Designing a minibinder against a DUF177 domain-containing protein

The target is a DUF177 domain-containing protein from Campylobacterales, and the sequence used may be one domain of it. The site spans strands, helices and their neighboring loops, mixing many glutamates with serines and hydrophobic residues.

Target sequence: MKIEFRKLPTVKKDFSTSLLSVKFEGTFCKISSTLAKFETTLRGTIECACCRCSETDTLDLDETFDFLVSDRVHKNEESEDLIIELNNDIIDFDEIIQSEVASFQSEYYLCDTCKENNEDFEKEF

The starting binder has 80 residues and three helices: NYKARQRAEYAIKRFLRRIKKKYKELSRRPIKGSVENHAKLYEIKLFAKKGLEKIKKNENLLPPKLVEFLEKGFREILSQ

Folding the sequences together gives this model.
Amino acid sequence: MKIEFRKLPTVKKDFSTSLLSVKFEGTFCKISSTLAKFETTLRGTIECACCRCSETDTLDLDETFDFLVSDRVHKNEESEDLIIELNNDIIDFDEIIQSEVASFQSEYYLCDTCKENNEDFEKEF
Amino acid sequence: NYKARQRAEYAIKRFLRRIKKKYKELSRRPIKGSVENHAKLYEIKLFAKKGLEKIKKNENLLPPKLVEFLEKGFREILSQ
């Protein structure tokens, strides 16, 4: 699903889209001429691998987060603000889903068995 | 390149928010056993260490002030 930034409403509008086994839904609206706010939920299942034993497992996603979308470059060097800066006035929801899924798959994940055997590593921190 | 910088900034900031959320959720749980809480805290600290690695791999792309700000965020988790 793709939408043009310039066509975004100023009143909150619902959206729902999916890619693979993941559903991405929530609301969006413009909050200024150059900024839109997204309040979203990412739900579904993805495949992941344990960092210790490399066994494949599934991770259930139920993540709620908000972010901003802008058609301008922002200098926000001392903030945790999440801003997606567009280069072509297009918001690509599939690209956002793929980026979030890849981020989760790159995290340290330990299966239940490996978690039970991790007490010795705490002493090294 | 501008797009690579934006992707790195967004990914690292999003990751920090996820780790802070996991830590906040751990702090709110009724204590049912020190072993379970210990394992979850250990996992969160591994994530924080991964966050510092992500910053180091991308520090040539990131503004120095943002690097310092994000590193502080992950190090605060490690100090728990």

All structures and binding effects here come from computation, not measurement. Each mutant is made from the current lead, the best design so far, and compared with it.

What does Y42F do? Binder Tyr42, in helix 2, rests against target Asn118 and Phe121. Predicted binding is unchanged, and the starting design remains the lead. The phenylalanine meets target Asn118, Glu122 and Phe125, suggesting that the hydroxyl is dispensable here.

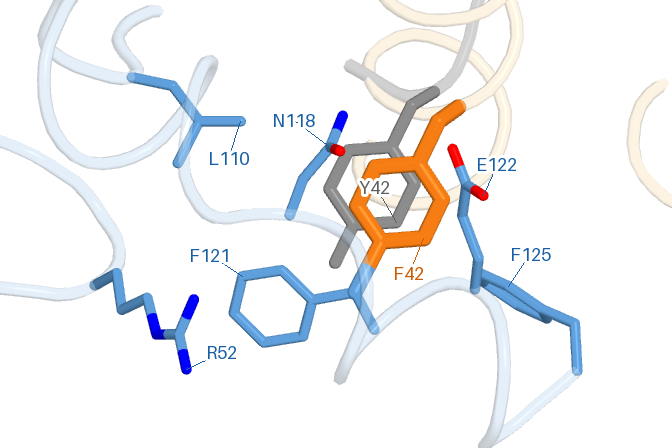
Y42F near target Asn118, Phe121, Glu122 and Phe125, with the old side chain gray, the new one orange and target residues blue. Throughout, dashed lines are the polar contacts of just the one model drawn; the discussion ignores those that don't recur across predictions.

How does K21R/H38Q/F47A compare? In the binder, Lys21 grazes target Thr64, His38 has no stable contact, and Phe47 lies against target Glu107 and Tyr108. The mutant ranks about the same and is set aside. Arg21 forms a salt bridge with target Glu63, Gln38 stays free, and Ala47 only brushes target Tyr108. The changes may be individually minor or may cancel out.

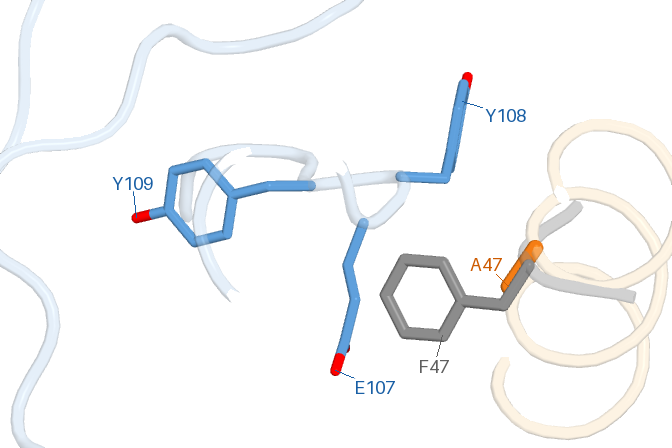
F47A beside target Glu107, Tyr108 and Tyr109.

What happens with R14K/E53D? Binder Arg14, in helix 1, touches target Phe65 and Leu82 and forms a salt bridge with target Glu100. Binder Glu53 has no lasting partner. The ranking holds level, so the lead stands. Lys14 loses Phe65 but keeps Leu82 and the salt bridge, while Asp53 stays free. Another long, positive side chain can apparently do much the same job.

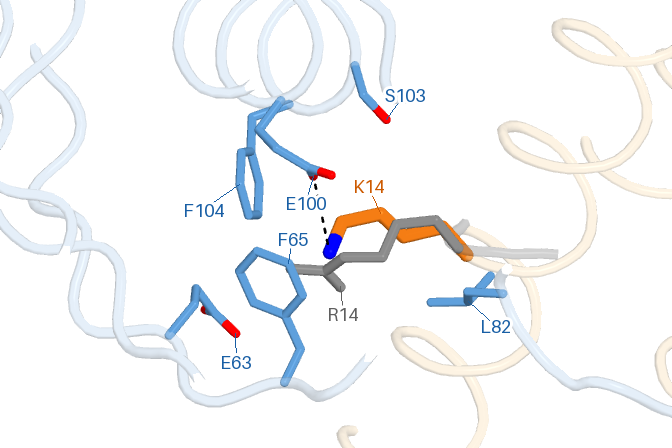
R14K among target Glu63, Phe65, Leu82 and Glu100.

And E53A alone? This removes a negative charge from binder helix 2, at a position without regular target contact. Predicted binding is essentially the same, and the edit is not kept. Alanine finds no partner either, so the position probably contributes little.

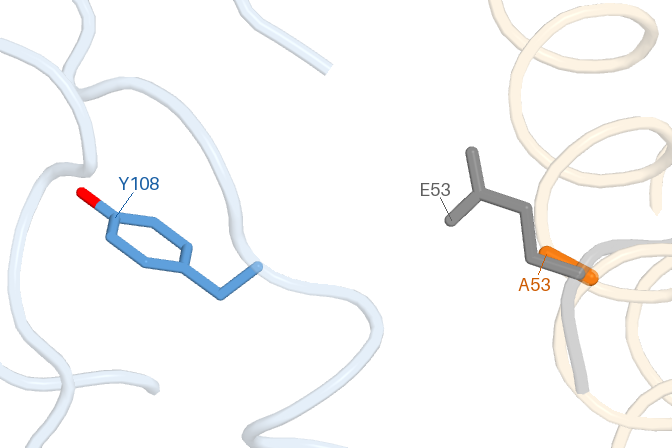
E53A, shown with target Tyr108.

What follows from Y10W? Binder Tyr10, in helix 1, sits on target Leu82 and Ile84 and hydrogen-bonds to target Glu100. This mutant ranks better and becomes the current lead. Tryptophan keeps those contacts and adds target Phe65, Phe67, Ile96 and Ser99. Its larger ring probably fills the hydrophobic patch between strands and helix more fully, while the indole NH can still donate a hydrogen bond.

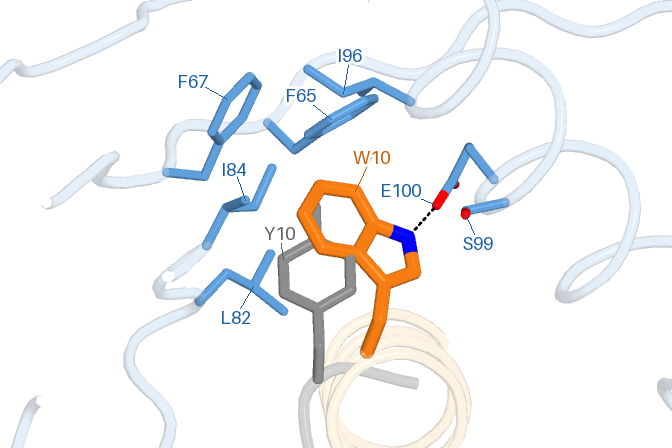
Y10W among target Phe65, Phe67, Leu82, Ile84, Ile96 and Glu100.

How does Q6Y/K13Y fare? Both edits lie in binder helix 1. Gln6 hydrogen-bonds to the backbone of target Glu85, and Lys13 to the backbone of target Ser79 and Asp81. The mutant ranks far worse and is dropped. No reliable bound arrangement emerges, so its contacts cannot be read. Bulky rings may disrupt these backbone bonds, but either edit could be responsible.

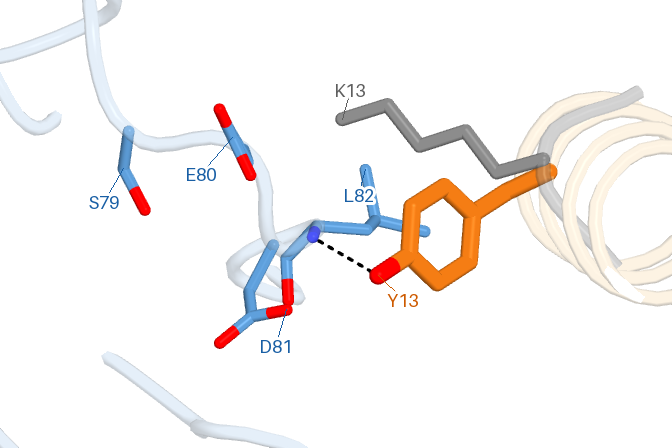
K13Y near target Ser79, Glu80, Asp81 and Leu82.

What about R14L/K20Y? In the current lead, binder Arg14 pairs with target Glu63 and Glu100, and binder Lys20 with target Glu80. Predicted binding is sharply reduced, and the lead stays. The placement of this mutant is too uncertain to assign contacts. Removing two positive charges from an acidic interface is a plausible cause.

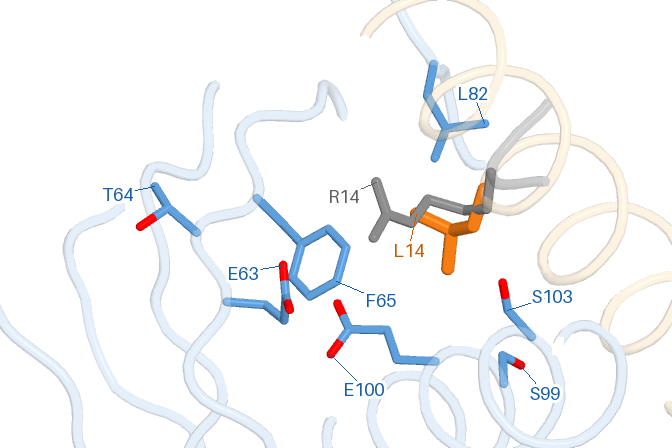
R14L among target Glu63, Phe65, Leu82 and Glu100.

Where does F15H/R17Q rank? In binder helix 1, Phe15 leans on target Glu107, while Arg17 forms both a salt bridge and a backbone hydrogen bond with target Glu80. It ranks better, and both edits carry forward. His15 still touches Glu107, and Gln17 keeps only the hydrogen bond. The backbone of binder Ala11 gains a bond to target Ser103. A polar ring may suit the neighboring glutamate better, although neither edit is tested alone.

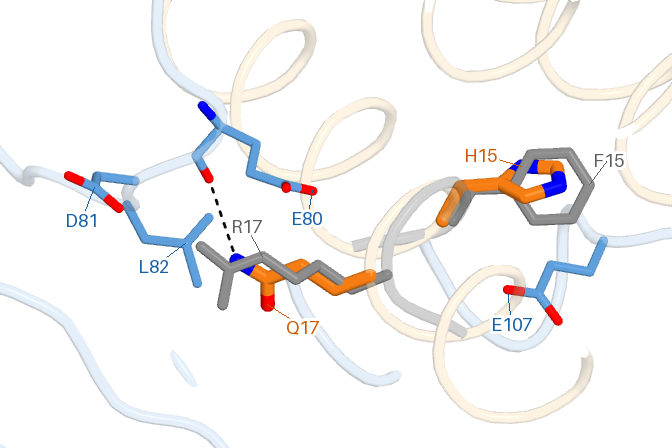
F15H and R17Q with target Glu80, Asp81, Leu82 and Glu107.

What does Y2H/E43W/F69M bring? Binder Tyr2 bonds to the backbone of target Glu85, and binder Glu43 pairs with target Lys115. Binder Phe69, in helix 3, covers the target loop from Glu78 to Glu80. The ranking barely moves, and nothing is adopted. His2 touches Glu85 without the bond, Trp43 trades the salt bridge for packing on target Leu110 and Lys115, and Met69 covers the same loop. These positions seem fairly tolerant.

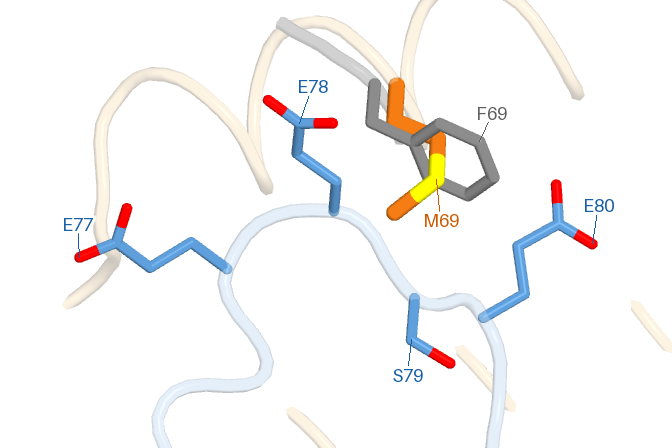
F69M beside target Glu77, Glu78, Ser79 and Glu80.

How does R7Y/F47A turn out? Binder Arg7, in helix 1, forms a salt bridge with target Glu95, and binder Phe47 touches target Tyr108. Predicted binding is improved, making this the current lead. Tyr7 lies on target Ser99 and Ala47 on target Glu107. Elsewhere, binder Lys22 pairs with Glu107 and binder Tyr42 bonds to the backbone of target Phe121. The binder may be settling differently, but F47A also appeared in a neutral mutant, and neither edit can take sole credit.

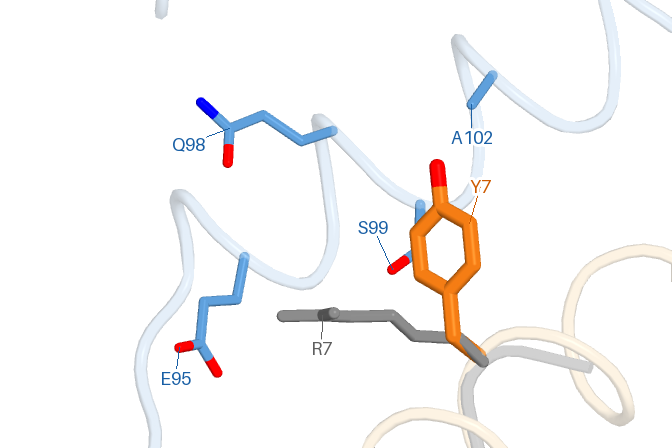
R7Y near target Glu95, Gln98, Ser99 and Ala102.

What comes of A11I/K32P/I55V? Binder Ala11 bonds through its backbone to target Ser103, while Lys32, in a binder loop, and Ile55, in helix 2, have no consistent target contact. The mutant ranks better, and all three edits join the lead. Ile11 keeps the bond and adds packing on Ser103, to which the backbone of binder His15 now also bonds. A snugger fit on the target helix may help. Pro32 and Val55 stay off the interface but could affect the binder's own shape.

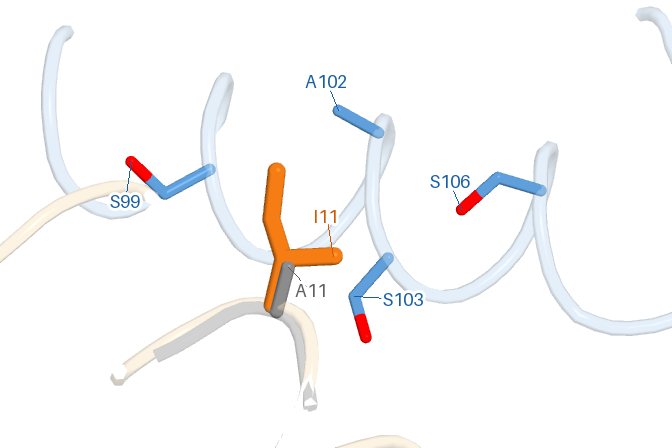
A11I against target Ser99, Ala102, Ser103 and Ser106.

What is the effect of Y7R/I12L/K21R? Binder Tyr7 touches target Ser99, whereas binder Ile12 and Lys21 have no firm partners. Predicted binding is reduced, and the mutant is discarded. Arg7 pairs with target Glu95 and Arg21 with target Glu63, while Leu12 stays free. However, binder residues 11 and 15 lose their backbone bonds to target Ser103. New salt bridges may not compensate for a less well seated helix.

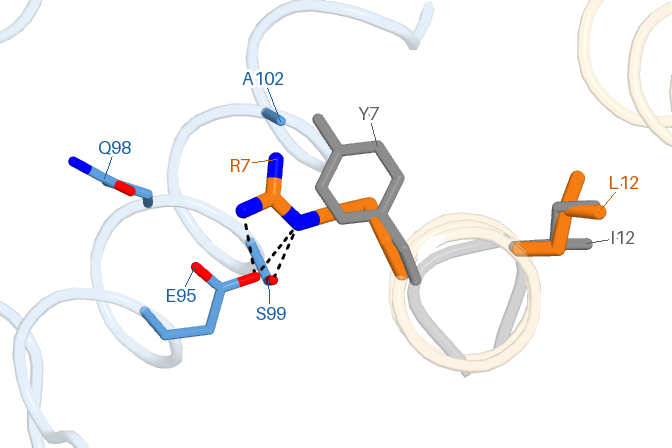
Y7R and I12L with target Glu95, Gln98, Ser99 and Ala102.

How does R14I/Y42T perform? Binder Arg14 bridges target Glu63 and Glu100, and binder Tyr42 contacts target Phe121 and Phe125. The mutant ranks far worse, leaving the lead in place. Ile14 keeps the packing but cannot form salt bridges, and Thr42 touches only Phe121, without tyrosine's backbone bond. Both backbone bonds to target Ser103 also vanish. Lost charge and lost aromatic surface could each contribute.

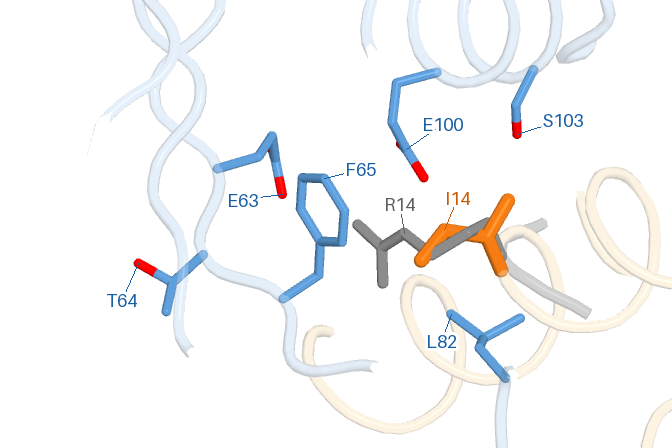
R14I among target Glu63, Phe65, Leu82, Glu100 and Ser103.

What about I11A/K45Y? Binder Ile11 sits on target Ser103, and binder Lys45, in helix 2, skims target Phe125. This pair ranks worse and is not kept. Ala11 retains its contacts and Tyr45 packs on Phe125, but binder His15 loses its bond to Ser103. That fits a role for isoleucine in seating helix 1, though the tyrosine could also be responsible.

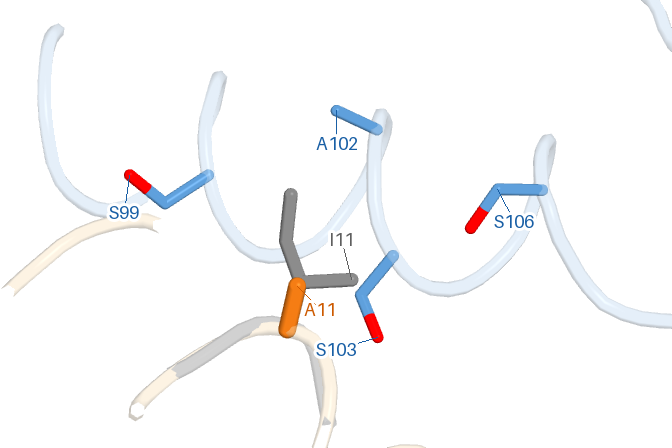
I11A against target Ser99, Ala102, Ser103 and Ser106.

What does K50I do by itself? Binder Lys50, in helix 2, lies along target Tyr108. Predicted binding is reduced, so lysine stays. Isoleucine still touches Tyr108, so that contact does not explain the result, but binder His15 loses its bond to target Ser103 and binder Ile19 leaves target Glu107. A long, flexible, positive side chain may suit this acidic neighborhood better than a branched hydrophobic one.

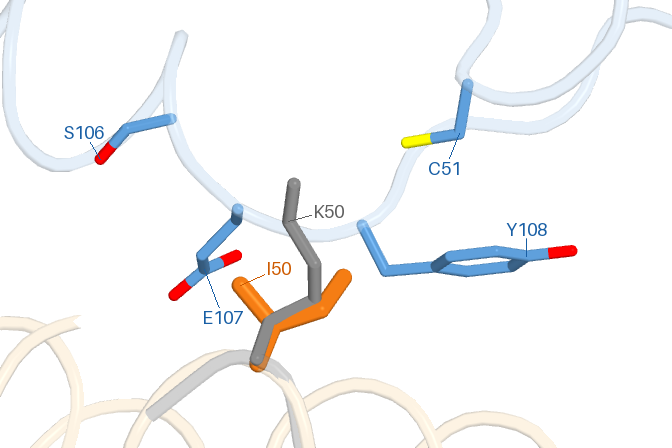
K50I near target Ser106, Glu107 and Tyr108.

How does Y42H/K50H/F69M compare? In the binder, Tyr42 meets target Phe121 and Phe125, Lys50 meets target Tyr108, and Phe69 covers target Glu78 to Glu80. The ranking drops steeply, and the lead is retained. His50 and Met69 keep their partners, but His42 loses stable contact, and both backbone bonds to target Ser103 disappear. Since F69M was tolerated in another combination, positions 42 and 50 are the likelier causes.

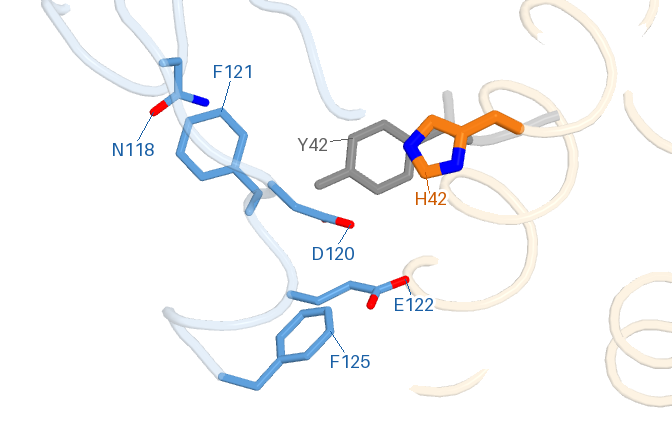
Y42H near target Asn118, Phe121, Glu122 and Phe125.

What happens with Q6I/K54Q? Binder Gln6 bonds to the backbone of target Glu85, and binder Lys54, in helix 2, to both the backbone and side chain of target Ser106. The mutant ranks worse and is passed over. Ile6 merely grazes target Ile84 and Glu85, and Gln54 keeps only the side-chain bond. Each edit removes a hydrogen bond to the target backbone, so either may account for the decline.

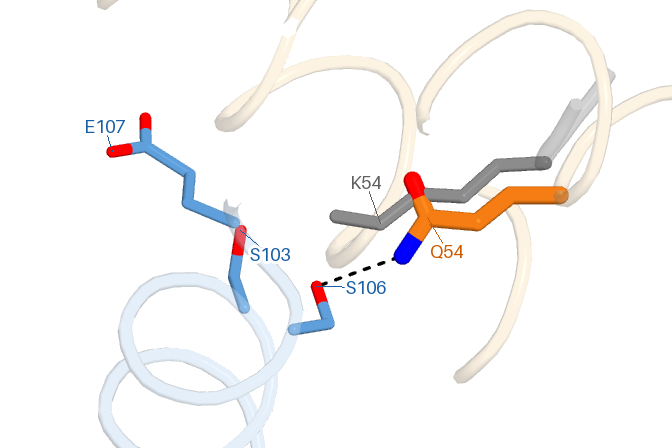
K54Q near target Ser103, Ser106 and Glu107.

Where does Y2R/Y7R land? In the current lead, binder Tyr2 hydrogen-bonds to target Asn87, and binder Tyr7 rests on target Ser99. Predicted binding is unchanged, and both tyrosines stay. Arg2 forms a salt bridge and a backbone bond with target Glu85, and Arg7 bonds to Ser99. Tyrosine at position 7 therefore seems optional, unless the two edits offset each other.

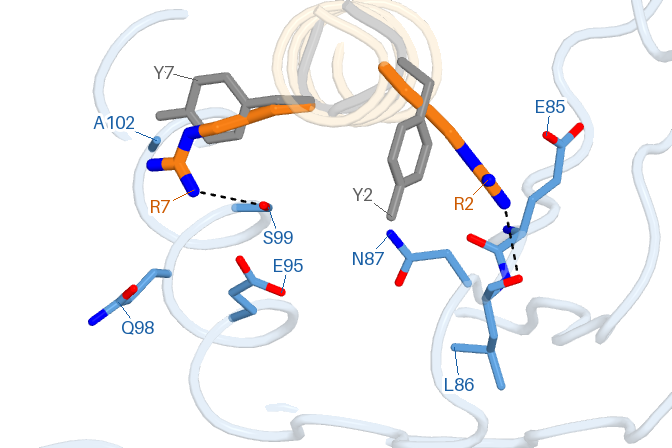
Y2R and Y7R with target Glu85, Asn87, Glu95 and Ser99.

The best design overall carries R7Y/Y10W/A11I/F15H/R17Q/K32P/F47A/I55V. It ranks far better than the start, and its interface is predicted with confidence.

Final sequence: NYKARQYAEWIIKRHLQRIKKKYKELSRRPIPGSVENHAKLYEIKLAAKKGLEKVKKNENLLPPKLVEFLEKGFREILSQ

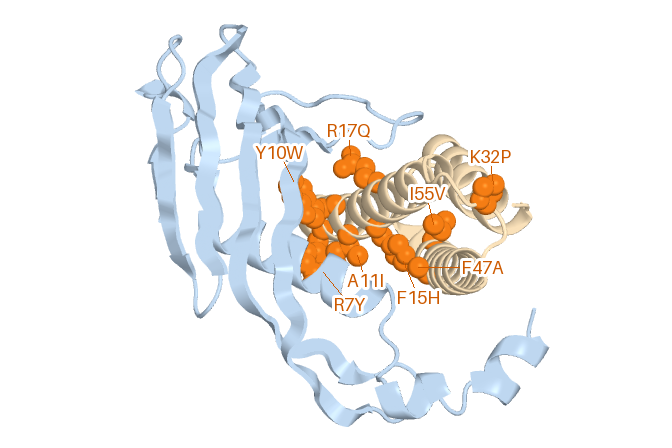
The final complex, with the target pale blue, the binder pale orange and side chains that differ from the start as orange spheres.

The predictions favor a binder anchored by helix 1. The clearest preference is tryptophan at binder position 10, covering target Phe65, Phe67, Leu82, Ile84 and Ile96 while bonding to Glu100. Binder position 14 appears to need arginine or lysine for that same glutamate, and binder Arg18 pairs with target Glu100 and Glu107. Binder Gln6, Lys13 and Lys54 supply hydrogen bonds to the target backbone. Binder Ile11 and His15 sit against target Ser103, and lost backbone bonds there often accompany a lower ranking. In helix 2, the predictions favor tyrosine or phenylalanine at position 42 and lysine at 50, while binder positions 2, 7, 43, 53 and 69 allow some variety.

They disfavor isoleucine at binder position 50 and, on the less direct evidence of combined edits, aliphatic residues at 14, threonine or histidine at 42, and replacements that give up bonds to the target backbone. Although the site is acidic, extra salt bridges alone do not ensure better predicted binding.